The target was an IrrE N-terminal-like domain-containing protein from Romboutsia, with the sequence: MNLKYIKEKVRILKKYYPGYSALELLHQFKVVTSCFDDILGTDLPEGCYFKIGNTKYVLIDPNLSDEDKKRVYTHELGHVLLHPDINTLEVEKYDPILYEKLEKEADTFVAEFLLDDDVFMKYFTGCNYKIANHEKIPVRYVNIKVNNLDKSVKKHYEQLFATNSHYVSY

The starting design was a 71-residue minibinder, with the sequence: SEAREKRALLALIDFLIREVGAAYARTGSPDDRRSLQQLEDLFAALARGEIDVDTAAARLQDIINPFLARQ

A model of the two together, with the target as the first chain:
Amino acid sequence: MNLKYIKEKVRILKKYYPGYSALELLHQFKVVTSCFDDILGTDLPEGCYFKIGNTKYVLIDPNLSDEDKKRVYTHELGHVLLHPDINTLEVEKYDPILYEKLEKEADTFVAEFLLDDDVFMKYFTGCNYKIANHEKIPVRYVNIKVNNLDKSVKKHYEQLFATNSHYVSY
Amino acid sequence: SEAREKRALLALIDFLIREVGAAYARTGSPDDRRSLQQLEDLFAALARGEIDVDTAAARLQDIINPFLARQ
Repeated sequence: MNLKYIKEKVRILKKYYPGYSALELLHQFKVVTSCFDDILGTDLPEGCYFKIGNTKYVLIDPNLSDEDKKRVYTHELGHVLLHPDINTLEVEKYDPILYEKLEKEADTFVAEFLLDDDVFMKYFTGCNYKIANHEKIPVRYVNIKVNNLDKSVKKHYEQLFATNSHYVSY
Repeated sequence: SEAREKRALLALIDFLIREVGAAYARTGSPDDRRSLQQLEDLFAALARGEIDVDTAAARLQDIINPFLARQ
């Protein structure tokens, strides 16, 4: 996984498109976005990315909560920026090892884009579940972000956990 | 999985049916009518299992590229 490349992509996006959501960035990059039709049933993924000719499409589950939509759009934006010519659902069938790598990269993009480093200082906690609750994101993205924090930020965050580990509230 | 890829491709074709259908409603173009019919036929063929996902994806590209070129 090319973590430095992913971090640099996120940094550049935030520099040149400050305050843009993932959906706004998809539109900025000429990606056609829509939702699945409910008549297609319940076994659809949360989101899909396709490239047909030179046009890029992102479809998501319309029944996702607003916070889940934000996460799923960010995941698909990761594929648009990191893997624009690869259909990951086709790769899952063809090469499951490559699929896992590409999904991990997209999930890493989600963690980097949605969780700024300062979030880990802001709440004076070293608890990943408390961060996930405050940021309204599944804890697995917080785990990804913590593993990828700069050494000084990570050390401070881990010291907060050691200091505050007495009977951490649920 | 191949089943998830099939369902995702059906979802994309369904979305494109709606987009081309809206274009046809605006234009009345025989070319847009033809593109719409081709997409509807493709959706049905894939849904019935008459063609596989790879064949459907290739045909989708052949159908939609002329439509996009007219836009």

The site centred on target strands bearing Val32, Cys48, Phe50, Ile52, Tyr57 and Leu59, bordered by a loop with Phe36 and Asp37 and a helix with Leu89, Glu92 and Lys93. The binder's first helix laid Leu12, Phe15 and Leu16 across the strands, while its Arg4 and Arg18 formed salt bridges with target Glu92 and Asp37, respectively. Its third helix reached target Ile52 and Lys93. All structures and effects on binding were predicted by computer, not measured.

The first round changed Ala8 to Val in the binder's first helix, and predicted binding stayed about the same. Alanine had only grazed the target, whereas valine rested against its Pro45, Cys48, Phe50 and Leu89. Binder Leu12, however, lost contact with target Tyr57 and Leu59, which may have offset the gain.

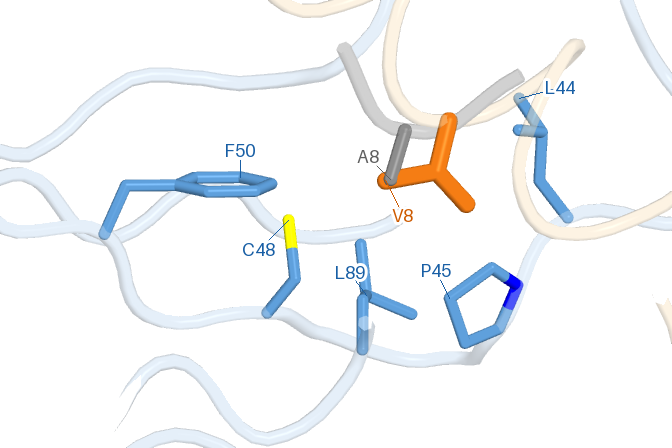
Ala8 to Val near target Pro45, Cys48, Phe50 and Leu89, with the old side chain in gray, the new one in orange and target residues in blue. The close-ups each come from a single predicted structure, whose polar contacts are dashed; the text follows the consensus of the predictions, so the two can differ.

Changing Gln61 to Thr in the third helix also left predicted binding essentially unchanged. The shorter threonine scarcely reached target Ile52, against which glutamine had lain, suggesting that this particular contact contributed little.

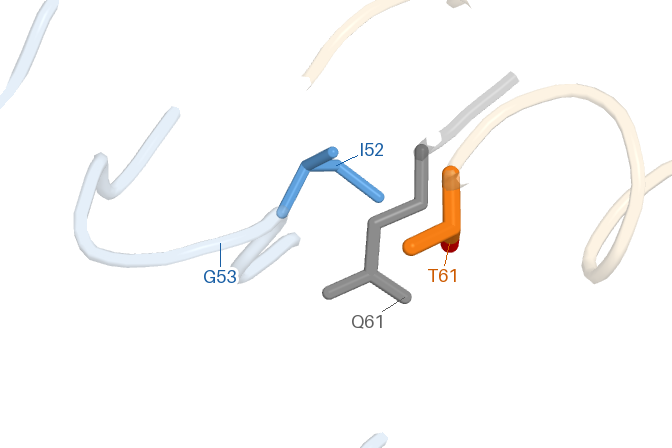
Gln61 to Thr, beside target Ile52 and Gly53.

In the third round, Leu12 to Ile made no appreciable difference to predicted binding. Leucine had spanned target Phe50, Ile52, Tyr57 and Leu59, while its isomer settled on Cys48 and Phe50. Binder Leu68 gained target Ile52 and binder Phe15 lost target Val32, so one set of hydrophobic contacts seemed to substitute for another.

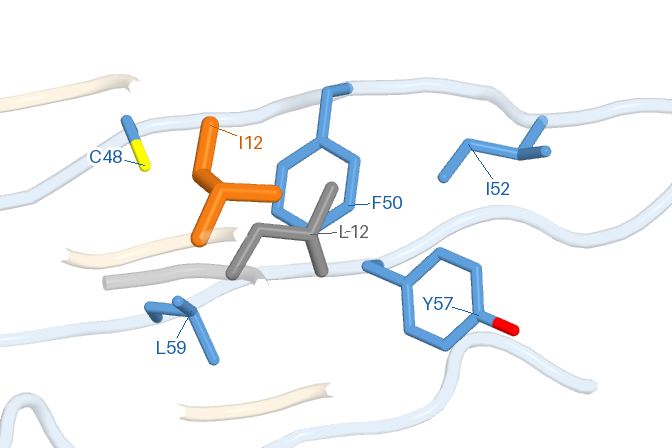
Leu12 to Ile, among target Cys48, Phe50, Ile52, Tyr57 and Leu59.

With Gln61 to Arg, the binder was predicted to bind more weakly. The variant could not be placed reliably on the target, so no contacts explained the loss. A long, charged side chain may have been less welcome beside target Ile52 than neutral glutamine or threonine.

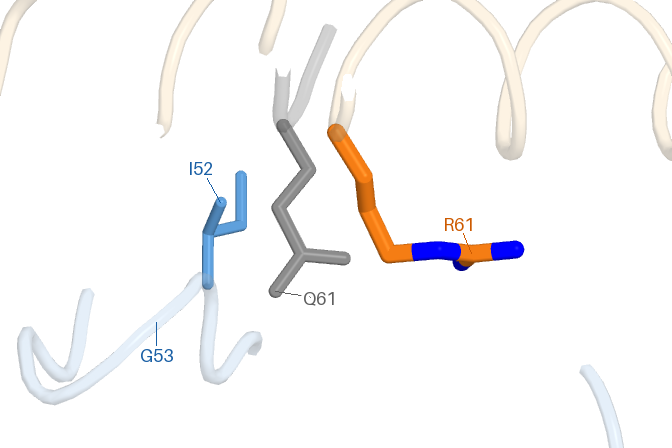
Gln61 to Arg, with target Ile52 and Gly53.

The fifth round combined Ala8 to Ser with Ala11 to Met, and predicted binding was far weaker. Binder Ala11 had sat against target Phe36, but the new arrangement was uncertain. Methionine may have crowded that spot, or serine may have brought a hydroxyl into nonpolar surroundings; the two effects could not be separated.

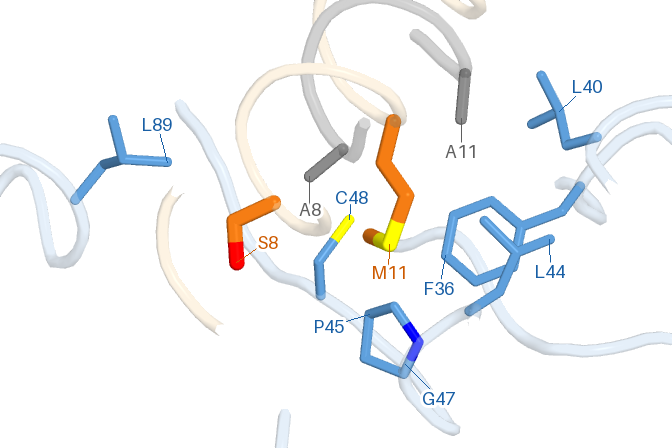
Ala8 to Ser and Ala11 to Met, near target Phe36, Leu40, Leu44, Cys48 and Leu89.

A variant changing Glu5 to Lys, early in the first helix, was predicted to bind more weakly. Glutamate had lain along target Leu89 and Glu90. Reversing its charge might seem to suit the acidic neighbour, although target Lys93 was also close, and without a dependable model of the complex the cause remained open.

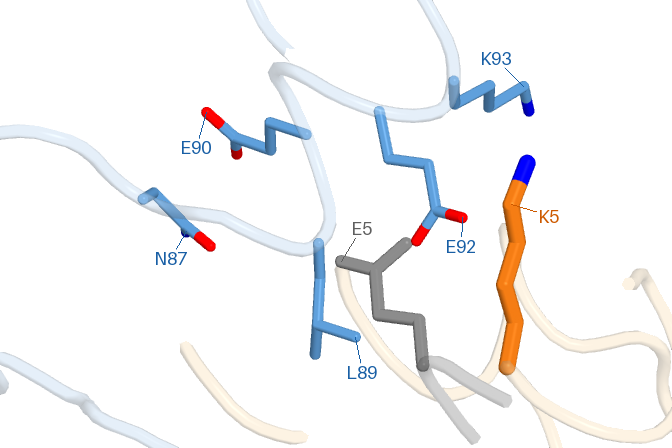
Glu5 to Lys, facing target Leu89, Glu90, Glu92 and Lys93.

Next, Ala11 to Val weakened predicted binding. Valine's contacts could not be assigned with confidence, but the result suggested little room for a branched side chain beside target Phe36, consistent with the earlier variant containing methionine there.

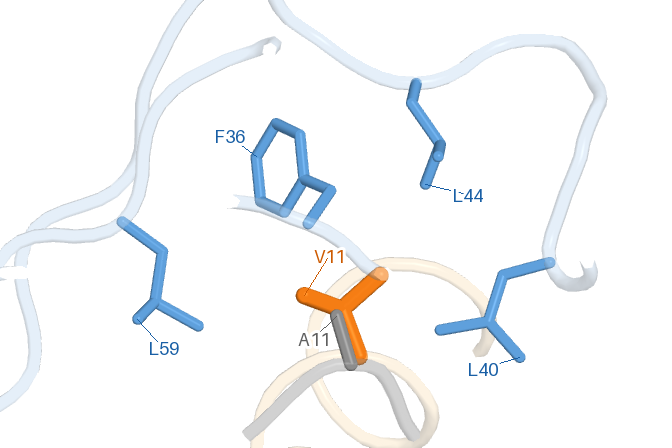
Ala11 to Val, near target Phe36, Leu40, Leu44 and Leu59.

The eighth round paired Asp14 to Val with Phe15 to Trp, giving a design predicted to bind far more weakly. Removing the aspartate should have eased repulsion from target Asp37, but the larger indole may not have fitted where phenylalanine met target Val32, Ser34, Tyr57 and Leu59. Valine is also a poor helix former. No trustworthy structure emerged, and neither edit could be blamed alone.

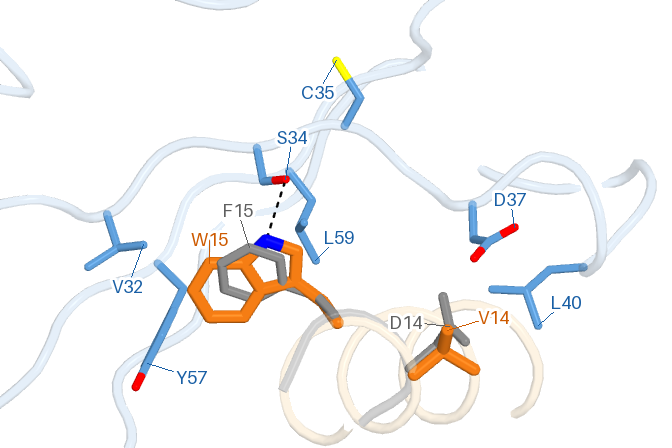
Asp14 to Val and Phe15 to Trp, with target Val32, Ser34, Asp37, Tyr57 and Leu59.

When Arg18 to Pro was made together with Gln61 to Phe, predicted binding again fell sharply. Proline could not keep arginine's salt bridge to target Asp37 and, lacking a backbone amide hydrogen, may have distorted the first helix. A bulky ring beside target Ile52 could also have contributed, but the modelled complex was too uncertain to tell.

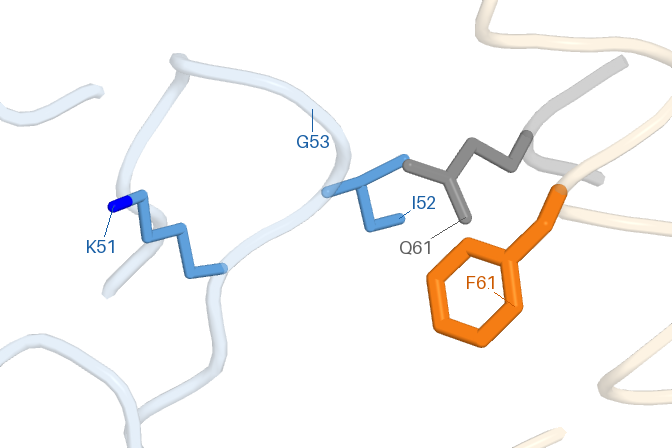
Gln61 to Phe, beside target Lys51, Ile52 and Gly53.

The tenth round changed Phe15 to Ser alone, and the binder was predicted to bind far more weakly. Although its placement was unresolved, a small polar residue could hardly replace a ring covering target Val32, Ser34, Tyr57 and Leu59. This pointed to Phe15 as a hydrophobic anchor.

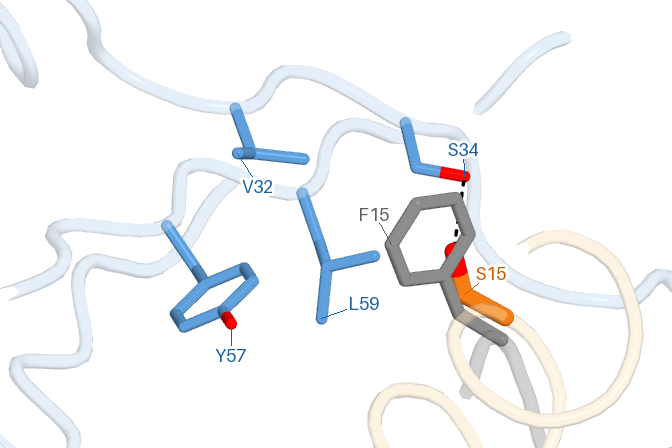
Phe15 to Ser, over target Val32, Ser34, Tyr57 and Leu59.

Glu5 to Arg and Ala11 to Gly were then introduced together, and the variant was predicted to bind far more tightly than the start. Arginine hydrogen-bonded to the backbone of target Leu89 and extended along Leu89, Glu92 and Lys93, despite sharing the lysine's charge. Glycine only brushed target Phe36, Leu40 and Leu59. Elsewhere, binder Leu9 met target Leu89, and binder Asp54 gained contact with target Tyr94 while escaping the like charge of target Glu90.

Since lysine at position 5 had been unfavorable, any benefit of arginine probably came from its guanidinium group's reach and hydrogen bonding more than from charge alone. Glycine may have let the helix settle closer, in keeping with the losses seen with larger residues at position 11. Neither edit was tested separately, and both were carried forward in the best design so far.

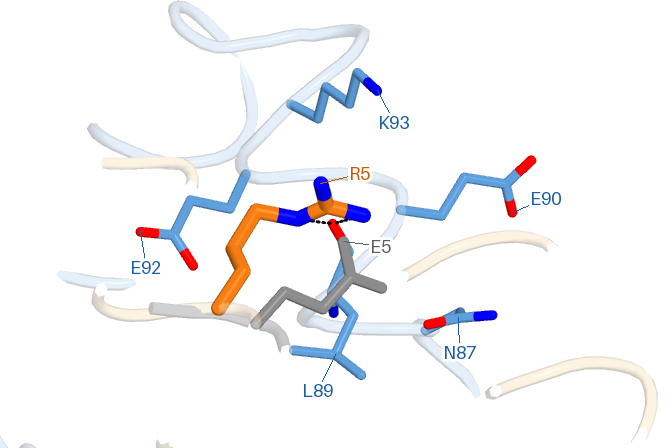
Glu5 to Arg, facing target Leu89, Glu90, Glu92 and Lys93.

On that background, Asn65 to Leu in the third helix made predicted binding far tighter. Asparagine had only skimmed target Ile52 and Gly53, whereas leucine pressed against Ile52, although binder Leu12 lost its own contact there. Covering this aliphatic side chain with a nonpolar partner plausibly explained the gain, perhaps helped by leucine's preference for helices. The edit was kept.

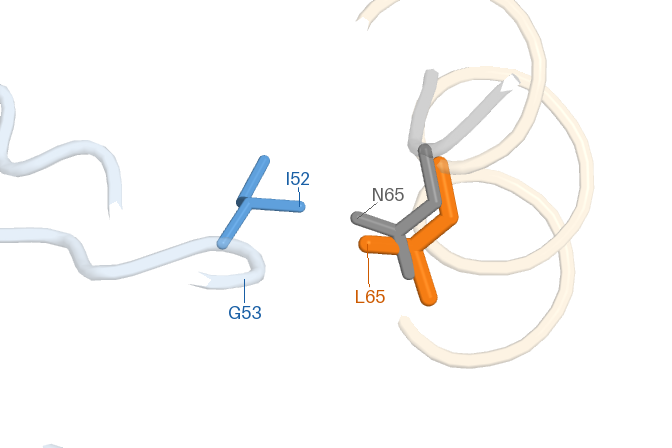
Asn65 to Leu, beside target Ile52 and Gly53.

The thirteenth round changed Ala57 to Trp, and the design was predicted to bind more tightly still. Alanine had made no consistent contact from its place on the third helix, but tryptophan reached target Phe50, Ile52, Asn87 and Leu89, apparently filling space between the strands and the neighbouring helix. Binder Gln61 also came against target Ile52, while binder Arg7 left target Leu40. This variant became the best design so far.

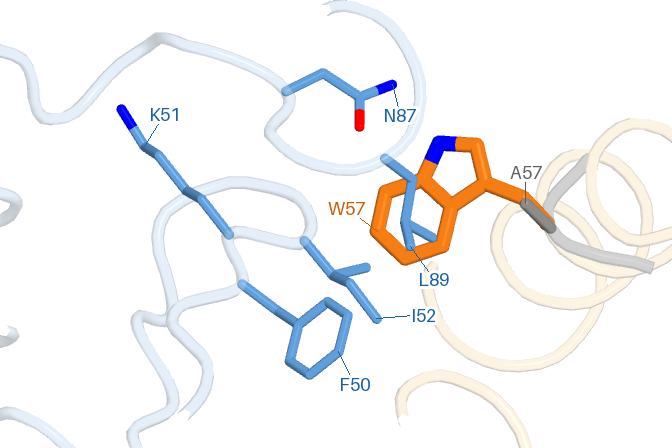
Ala57 to Trp, among target Phe50, Ile52, Asn87 and Leu89.

Combining Arg4 to Tyr with Ala8 to Lys left predicted binding about level with that design. Tyrosine kept the contact with target Pro45 but gave up the salt bridge to target Glu92. Lysine formed its own bridge to that glutamate and lay along target Pro45, Cys48 and Leu89. The charge pairing seemed simply to have moved one helical turn, and neither edit was retained.

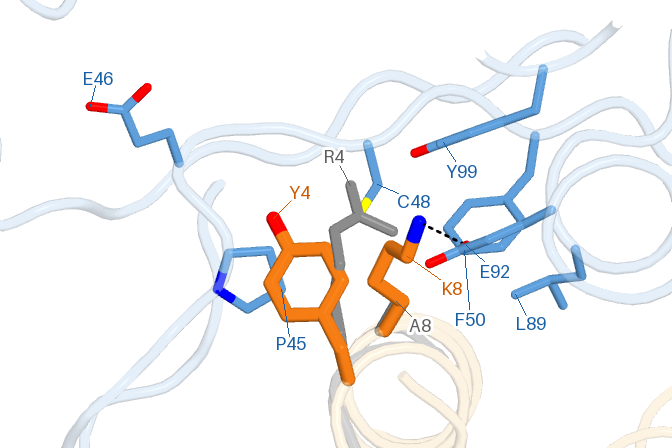
Arg4 to Tyr and Ala8 to Lys, near target Pro45, Cys48, Leu89 and Glu92.

Leu12 to Ile recurred in the fifteenth round, again with little effect on predicted binding. Isoleucine kept target Phe50 and traded Tyr57 and Leu59 for Cys48. Binder Phe15 exchanged target Val32 for Phe50, and binder Trp57 lost target Ile52. The position thus appeared to accept either isomer in both backgrounds, and leucine stayed.

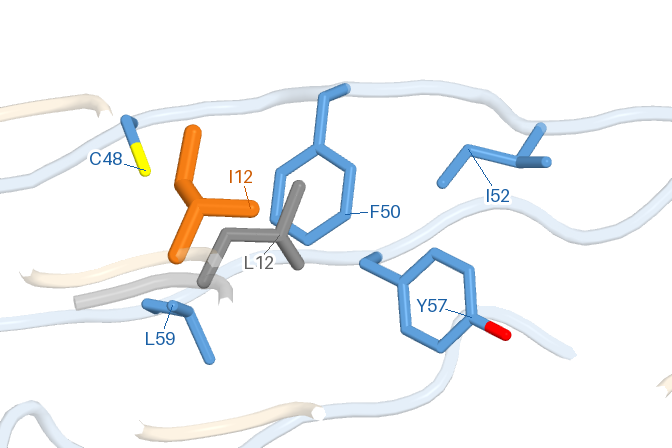
Leu12 to Ile, with target Cys48, Phe50, Ile52, Tyr57 and Leu59.

A variant carrying Ala8 to Thr and Leu16 to Val was predicted to bind more weakly than the best design so far. Threonine made closer contact than alanine with target Pro45, Cys48 and Phe50, but the shorter valine no longer held target Tyr57. Target Glu92 also lost its salt bridge with binder Arg4 and its contact with binder Arg5. These losses probably outweighed the added packing, though each edit's share was unknown.

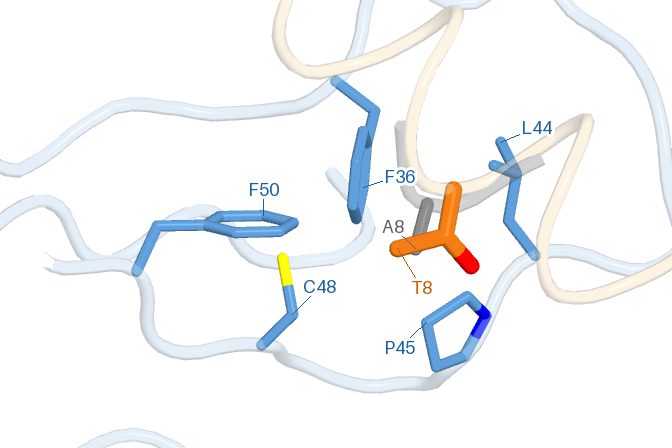
Ala8 to Thr, near target Phe36, Pro45, Cys48 and Phe50.

The best design overall carried Glu5 to Arg, Ala11 to Gly, Ala57 to Trp and Asn65 to Leu. Its interface was modelled with confidence, and it was predicted to bind far more tightly than the start. Its sequence was: SEARRKRALLGLIDFLIREVGAAYARTGSPDDRRSLQQLEDLFAALARGEIDVDTAWARLQDIILPFLARQ

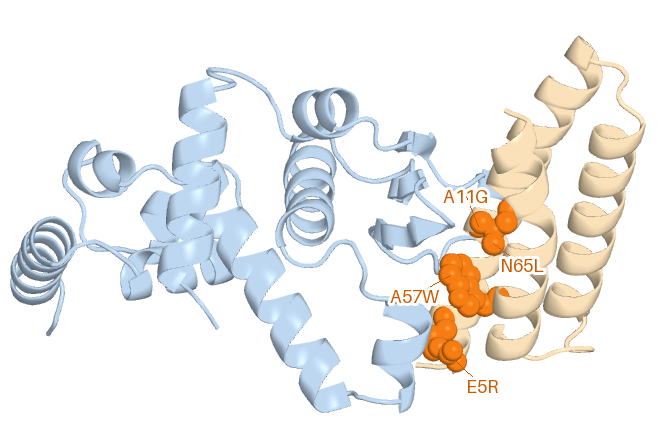
The whole final complex, with the target in pale blue, the binder in pale orange and side chains that differ from the start as orange spheres.

Taken together, the predictions favored a binder that covered the target's hydrophobic strands with two helices. On the first helix, this meant phenylalanine at position 15, leucine or isoleucine at 12, and probably leucine at 16 to reach target Tyr57. On the third, it meant tryptophan at 57 and leucine at 65, gathered around target Ile52. Arginine at 5 and glycine at 11 were favored as a pair. Around the rim, the preferred design kept salt bridges from binder Arg4, Arg18 and Asp54 to target Glu92, Asp37 and Lys93, respectively.

Extra bulk at binder position 8 brought no evident benefit. The predictions argued against serine at 15, valine at 11, lysine at 5 and arginine at 61. Less certainly, because each came with a second edit, they also disfavored methionine at 11, tryptophan at 15, valine at 16 and proline at 18.